Mutating a nanobody against RecX

The nanobody covered a patch of helices and adjoining loops on the Bacteroidota regulatory protein RecX, a surface that mixes hydrophobic and charged side chains. Nothing here was measured: all structures were predicted, and each effect came from comparing how the modelled interfaces scored.

Target sequence: MKLANWGVEPEKAQTILEHLEDENFLSEKRFAKMYTTSKVNQNKWGKVRIELELMKRNIPEKYISEAINEIDEEKYLKNFNVLVSFKSKESLDLNPLIRKQKIIAFLISKGYEEDYIQQNFHI

Starting nanobody: EVQLVESGGGLVQAGGSLRLSCAASGSISSIYNTGWYRQAPGKQRVVVASIGFDGSTEYSNSVKGRFTISRDNAKNTVYLQMNSLKPEDTAVYYCWLLKISGGGYWGQGTQVTVSS

In silico complex, binder last:
């Protein structure tokens, strides 16, 4: 601790450290919200992929959960349906089972939850 | 619930090798992503390597060419082969697992110490 070398009392040094820690937590909370909104809006990512990338950035789990829970579910479904339509049009395979498997794999790669895909995927 | 148990850590001389294992137990349907972090004393955790549901791998620049991540789906186990170890690789190594349904888990960690 270098604050003592600057003549700061130990009690004041502890208070300064606590304040700096609070500002760091606020920054991480704000980052999680901004990152999540950006990836949903711009990349049409699903929640699992967003969770992974926030986890890799050392964001505390509670901020990850909070940001994910704030996602606009109507937009999330619209994004999902856009991706299904896009990938369906790319299929050159006449076998419906293989086409379905390819679409599901694509949705998983974008980070959509397995249960969400089962509930909302329609051909 | 998922529980992760790391093993394979220990003391090794610089230039040596270790193989870490992370065994997952509990009800696991499918894994979206799994990998390894490390944390040296007084430092933040740093992602070392990860492997995705499609088998794709990612490595930090500090370990590329020296470390290899792999998984055994039948055993629900992920491995980290660490070759050409350096003293700066000394850390607690943690594995983590993210389910395809969401939700992440990590273990208690295993100590790796590389002596010069």
């Amino acid at each position: 601790m270098k604050l003592a070398n600057w003549g700061v009392e130990p009690e004041k040094a502890q208070t300064i450290l606590e304040h700096l820690e609070d500002e760091n937590f606020l920054s991480e909370k704000r980052f999680a919200k901004m990152y999540t909104t950006s990836k949903v809006n711009q990349n049409k990512w699903g929640k699992v992929r967003i969770e992974l990338e926030l986890m890799k950035r050392n964001i505390p789990e509670k901020y990850i959960s909070e940001a994910i829970n704030e996602i606009d579910e109507e937009k999330y479904l619209k994004n999902f349906n856009v991706l299904v339509s896009f990938k369906s049009k790319e299929s050159l395979d006449l076998n419906p089972l293989i086409r379905k498997q390819k679409i599901i794999a694509f949705l998983i790669s974008k980070g959509y939850e397995e249960d969400y895909i089962q509930q909302n995927f329609h051909i | 619930e998922v529980q992760l148990v790391e093993s394979g850590g220990g003391l090794v001389q610089a230039g040596g090798s270790l193989r870490l294992s992370c065994a997952a137990s509990g009800s696991i349907s499918s894994i979206y992503n799994t990998g390894w972090y490390r944390q040296a004393p007084g430092k933040q955790r740093v992602v070392v390597a990860s492997i995705g549901f499609d088998g794709s791998t990612e490595y930090s620049n500090s370990v590329k060419g020296r470390f290899t991540i792999s998984r055994d789906n039948a055993k629900n186990t992920v491995y980290l082969q660490m070759n050409s170890l350096k003293p700066e690789d000394t850390a607690v190594y943690y594995c983590w697992l993210l389910k395809i349904s969401g939700g992440g888990y990590w273990g208690q960690g295993t100590q790796v110490t590389v002596s010069s």

Numbering runs sequentially along each chain, without an antibody scheme. Mutated positions always belong to the nanobody, and each mutant was built on and compared with the best design so far.

1. The first mutation was F to L at position 53 in CDR2, where the ring lay against the target's I108 and S109. The result was a predicted loss. Leucine only grazed I108, probably because it offered less surface than the ring, and the starting design stayed.

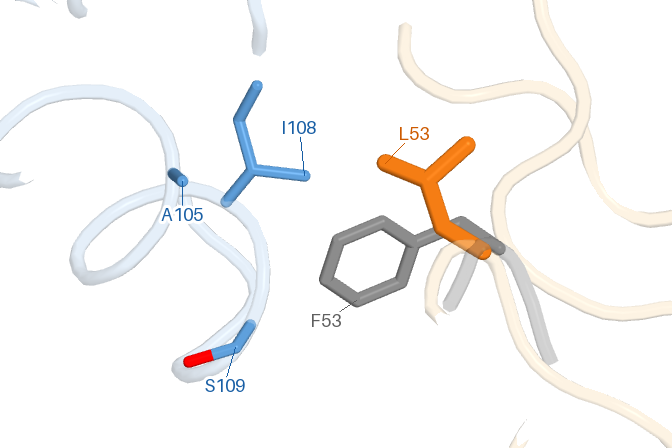
F to L at position 53 near target A105, I108 and S109, with the old side chain gray, the new one orange and target residues blue. Here and below, any dashes link polar atoms that lie close in one sampled model; some don't hold up in repeat predictions, and the text doesn't count them.

2. S to N at position 50 replaced a CDR2 serine that just reached the target's K56. This mutant was predicted to improve binding and became the best design so far. Asparagine also only brushed K56, so the contacts did not explain the gain.

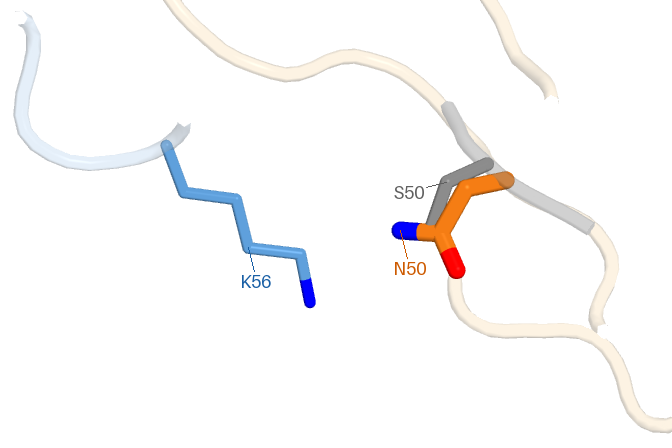
S to N at position 50 beside target K56.

3. Y to F at position 32 came with G to K at position 104. In CDR1, Y32 nestled among target V48, R49, L52, I108 and G111 and hydrogen-bonded to the S109 backbone, while G104 in CDR3 skimmed target E51 and M55. Predicted affinity was essentially unchanged, and neither mutation was kept. F32 retained the packing without the hydrogen bond. K104 formed a salt bridge with target E61, perhaps offset by the nanobody's L98 and G103 losing hold of E51.

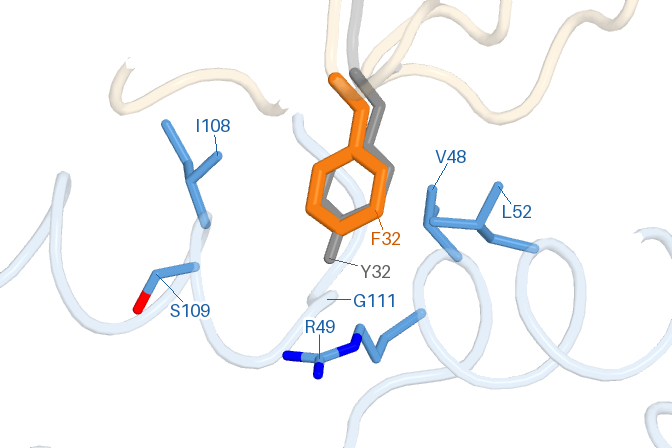
Y to F at position 32 among target V48, R49, L52, I108, S109 and G111.

4. This mutant combined K to R at position 99 and I to E at position 100, both in CDR3. K99 had grazed target V48, and I100 had rested on target I108 and E114. It scored far below the best design so far, with no reliable binding pose. Placing an acid near E114 was a plausible cause, though the pair could not establish that.

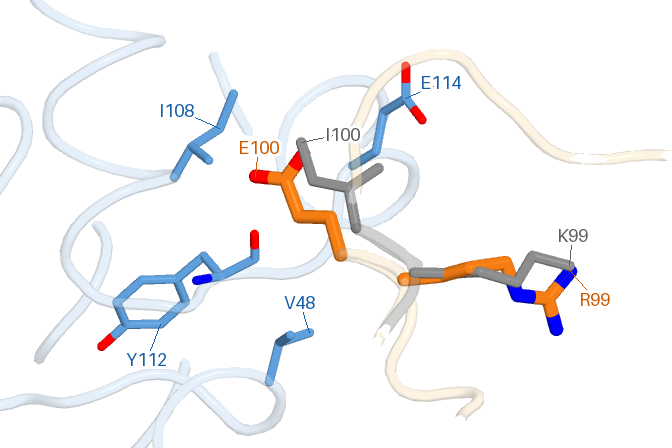
I to E at position 100 and K to R at position 99, laid onto the earlier pose, with target V48, I108, Y112 and E114.

5. G to K at position 104 was tried alone, replacing the glycine that skimmed target E51 and M55. It scored level with the best design so far and was dropped. Lysine made salt bridges to target E51 and E61, but the nanobody's L98 and G103 again lost their E51 contacts, and its E58 came close to the like-charged target E53. The gains and losses apparently cancelled.

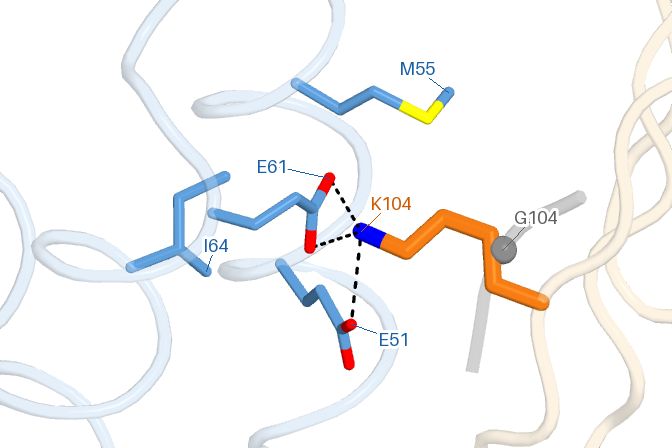
G to K at position 104 with target E51, M55, E61 and I64.

6. I to E at position 100 was paired with S to N at position 101. The isoleucine had leaned on target I108 and E114, and the serine had lightly touched target V48 and E113. A large predicted loss followed, and the complex could not be modelled with confidence. Suspicion fell on the glutamate, which this mutant shared with mutant 4.

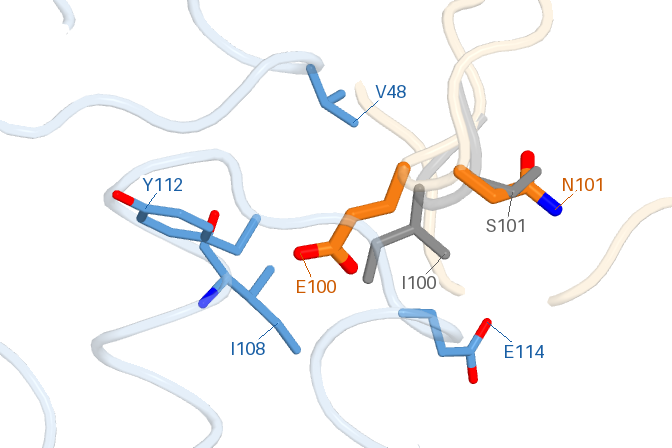
I to E at position 100 and S to N at position 101, laid onto the earlier pose, with target V48, I108, Y112 and E114.

7. Next came S to F at position 101 and G to S at position 103. S101 sat at the edge of target V48 and E113, and the G103 backbone hydrogen-bonded to target E51. The pair was expected to reduce affinity sharply, and no dependable pose emerged. Either the bulky ring or the loss of glycine's flexibility could have disturbed CDR3.

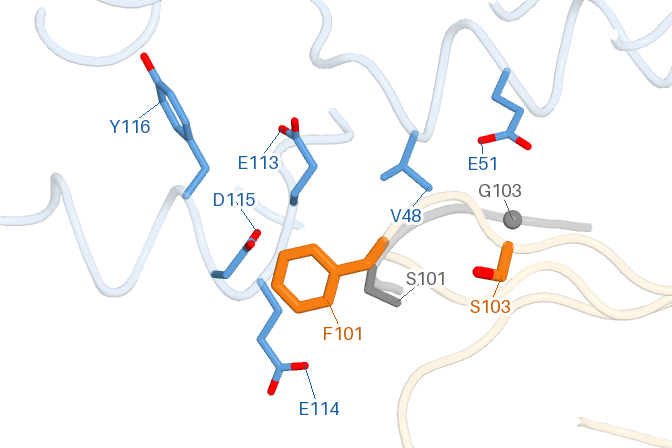
S to F at position 101 and G to S at position 103, laid onto the earlier pose, with target V48, E51, E113, E114, D115 and Y116.

8. I to E at position 100, on its own, removed the side chain resting on target I108 and E114. Predicted affinity decreased steeply. The pose shifted, and although E100 made a backbone-to-backbone hydrogen bond with E114, the two negative charges sat close together. Repulsion and lost hydrophobic contact were the likely costs, and this mutation could have accounted for mutants 4 and 6.

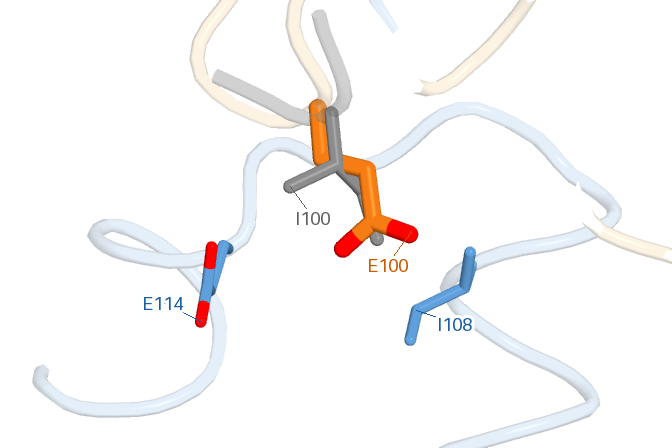
I to E at position 100 beside target I108 and E114.

9. Three mutations were combined: Y to F at position 32, I to E at position 100 and G to K at position 104. The old residues had contacted the target's V48/R49/L52 patch, its I108 and E114, and the edge of its E51 and M55, respectively. The mutant was predicted to impair binding, though less than E100 alone. E100 touched I108 but remained near E114's charge, and K104 paired with target E61. The nanobody's F32 and F53 lost contact with I108, and its L98 and G103 with E51. The other mutations seemed to cushion the glutamate only partly.

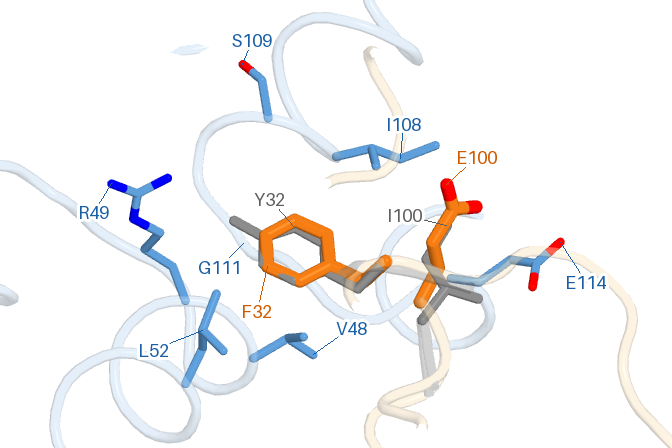
Y to F at position 32 and I to E at position 100 with target V48, R49, L52, I108, S109, G111 and E114.

10. F to Y at position 53 accompanied L to F at position 98. F53 had touched target I108, while L98 in CDR3 fitted against target V48, E51 and L52. The predicted loss was large, and the binding pose became uncertain. A ring may have been too big for leucine's space, but the added hydroxyl at 53 could not be ruled out.

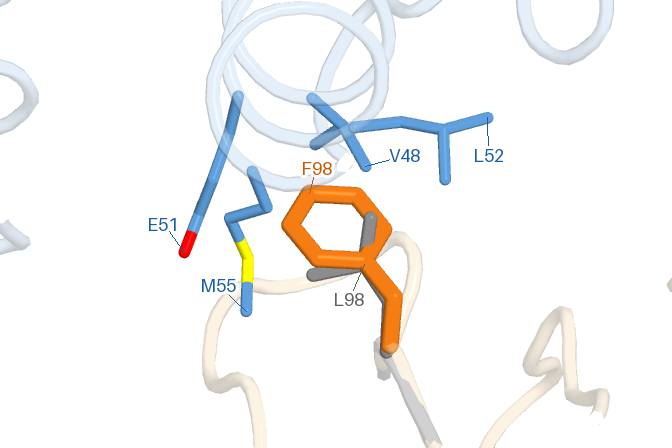
L to F at position 98, laid onto the earlier pose, with target V48, E51, L52 and M55.

11. This mutant carried Y to F at position 32, N to G at position 33 and K to R at position 99. Y32 had occupied the patch around target V48, R49 and L52, N33 had lain against L52, and K99 had grazed V48. It scored above the best design so far, so all three were carried forward. F32 kept those three neighbors but lost I108, G111 and the S109 bond, I100 also left I108, and G33 and R99 made only faint contact. In the framework, however, Y37 gained a hydrogen bond to the target's M55 backbone and contact with N58, and R45 hydrogen-bonded to N58. The nanobody may have settled differently, but no single mutation could be credited.

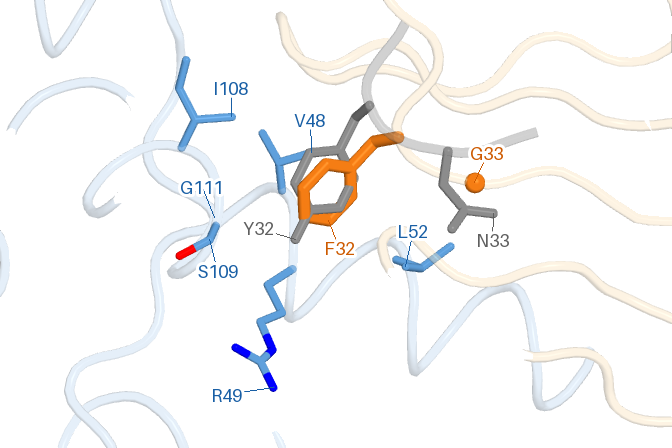
Y to F at position 32 and N to G at position 33 with target V48, R49, L52, I108, S109 and G111.

12. G to S at position 52 changed a CDR2 glycine that hardly reached target L52. It was expected to enhance affinity and was kept. The serine hydrogen-bonded to target K56, probably helping because a small hydroxyl can accept a bond from lysine without crowding it.

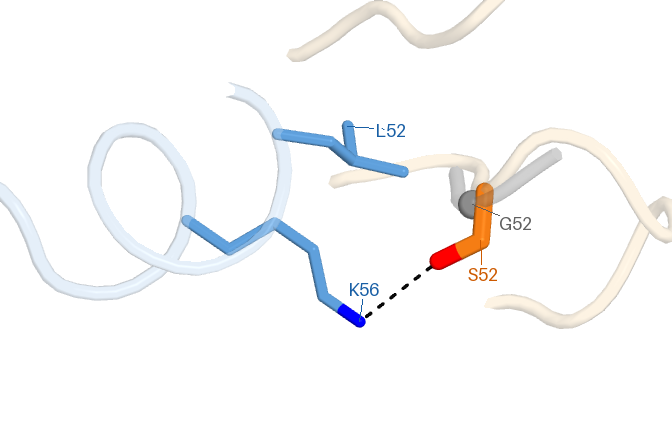
G to S at position 52 with target L52 and K56.

13. N to D at position 50 altered the asparagine that by now lay against target K56. Predicted affinity fell a long way. Aspartate did form a salt bridge with K56, but the nanobody's S52 lost its bond to that lysine, and its Y37 and V47 lost contact with target N58. With the nanobody's E58 already pairing with K56, a second acid may have disrupted the arrangement.

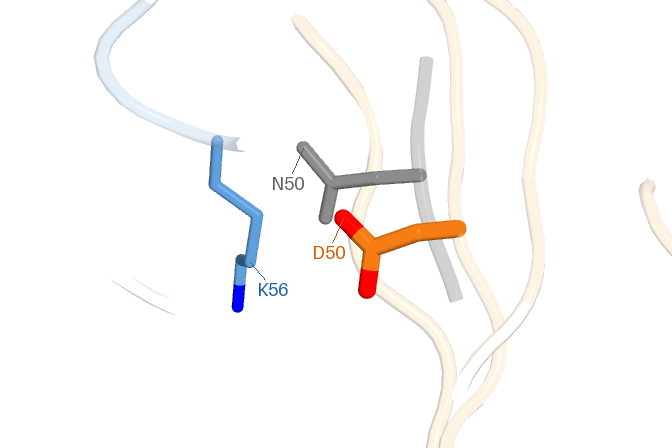
N to D at position 50 beside target K56.

14. F to G at position 53 removed a ring that now rested on target R49 and S109. The mutant scored far lower and could not be placed reliably on the target. Together with the milder loss for leucine, this suggested that the site needed a broad side chain.

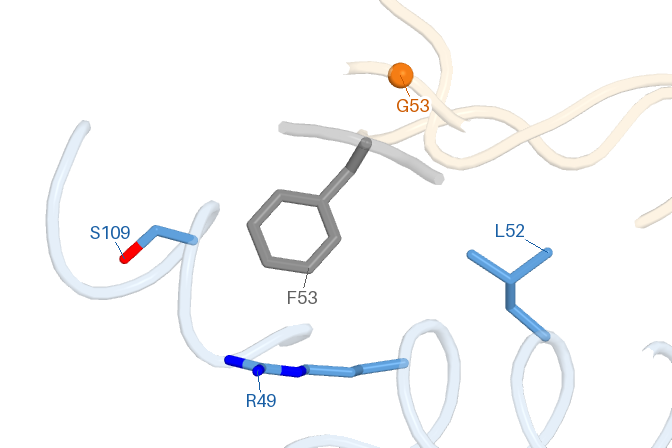
F to G at position 53 with target R49, L52 and S109.

15. F to V at position 32 was joined by G to H at position 103. F32 had covered target V48, R49 and L52, and the G103 backbone had bonded to target E51. The pair was predicted to impair binding severely, leaving the pose unresolved. Both sites made contacts, so either mutation could have been responsible.

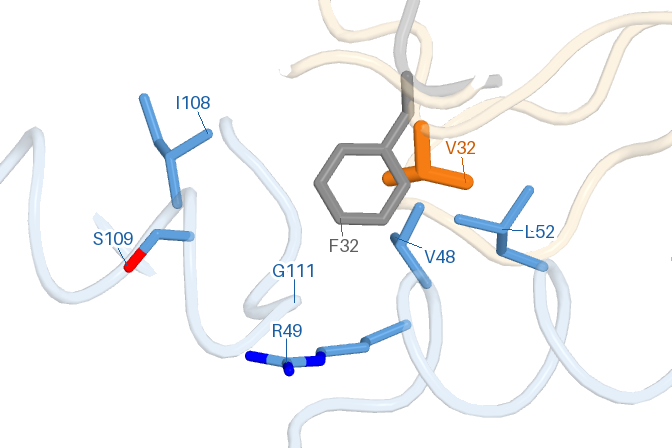
F to V at position 32, laid onto the earlier pose, with target V48, R49, L52, I108, S109 and G111.

16. The mutations here were F to L at position 32, R to T at position 99 and G to I at position 102. F32 had sat on target V48, R49 and L52, R99 had brushed V48, and G102 had brushed V48 and E51. Again the predicted loss was large, with no trustworthy pose. Losing the ring or stiffening CDR3 with branched side chains might have explained it.

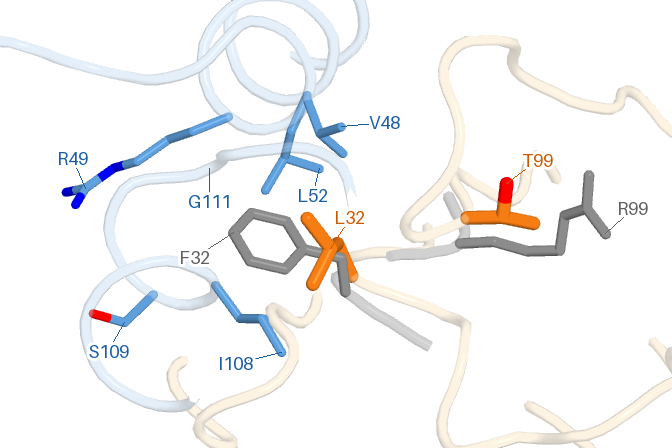
F to L at position 32 and R to T at position 99 with target V48, R49, L52, I108, S109 and G111.

17. F to D at position 53 came with E to Y at position 58. F53 had contacted target R49 and S109, and E58 in CDR2 had formed a salt bridge with target K56. Affinity was expected to drop heavily, and no convincing complex was found. The mutant gave up both a ring and a charge pair, and their costs could not be separated.

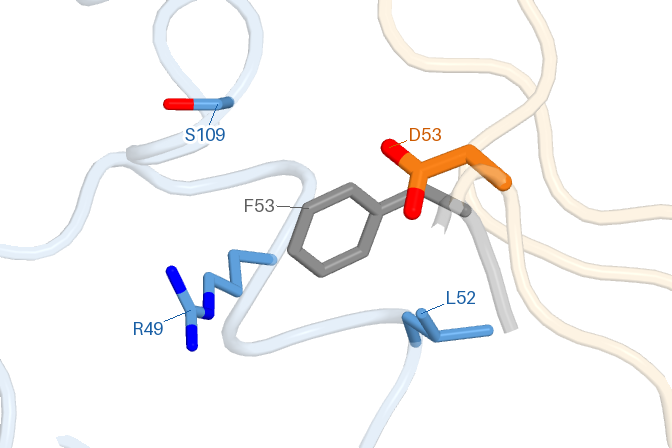
F to D at position 53, laid onto the earlier pose, with target R49, L52 and S109.

18. F to V at position 32 was tested singly, replacing the ring on target V48, R49 and L52. It scored well below the best design so far, a large loss. Valine scarcely reached V48 and L52, and the nanobody's F53 lost contact with target S109. It was probably too short to fill the site, which could also have explained mutant 15.

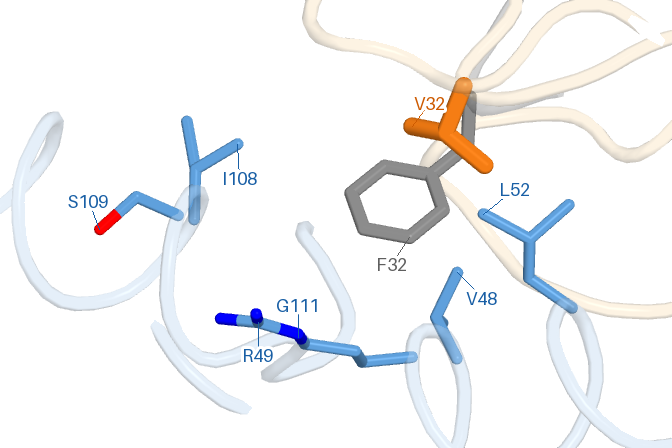
F to V at position 32 with target V48, R49, L52, I108, S109 and G111.

19. S to N at position 101 was combined with G to V at position 104. S101 had skirted target V48, E113 and E114, and the G104 backbone now hydrogen-bonded to target E51. This gave a predicted gain, and both were kept. N101 hydrogen-bonded to the backbones of target E114 and D115 and to the D115 side chain, while V104 settled against target M55. F32 regained I108 and G111 and Y37 pressed against M55, although Y37 and R45 lost contacts with target N58, and W96 with K56. A neutral amide at an acidic edge and a hydrophobic group on methionine both made chemical sense, but neither was tested alone.

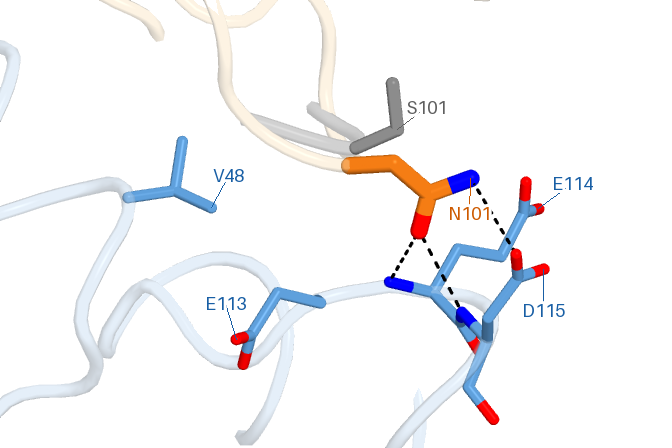
S to N at position 101 with target V48, E113, E114 and D115.

Mutant 19 was the best design overall, scoring far above the start with a confidently predicted interface. It carried F32, G33, N50, S52, R99, N101 and V104.

Final nanobody: EVQLVESGGGLVQAGGSLRLSCAASGSISSIFGTGWYRQAPGKQRVVVANISFDGSTEYSNSVKGRFTISRDNAKNTVYLQMNSLKPEDTAVYYCWLLRINGGVYWGQGTQVTVSS

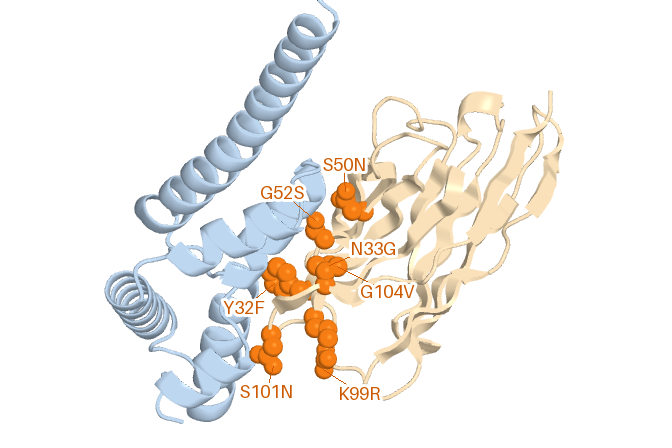
The final complex, with the target pale blue, the nanobody pale orange and side chains that differ from the start as orange spheres.

For this target, the predictions favored aromatic rings at nanobody positions 32 and 53, covering the surface around target V48, R49, L52, I108 and S109. The nanobody's L98 and W96 extended that packing toward target M55, which its Y37, V104 and W106 surrounded. Target K56 was best served by neutral polar N50 and S52 alongside a single acid, E58. At the target's acidic E114 and D115, the favored design had hydrophobic I100 and hydrogen-bonding N101, and it kept G103 for a backbone bond to target E51.

The predictions argued against smaller side chains at 32 or 53 and acids at 50 or 100. Replacing L98 or G103 also looked risky, though both were only changed in combinations. New salt bridges, as at 50 and 104, brought no predicted gain when existing contacts were lost with them.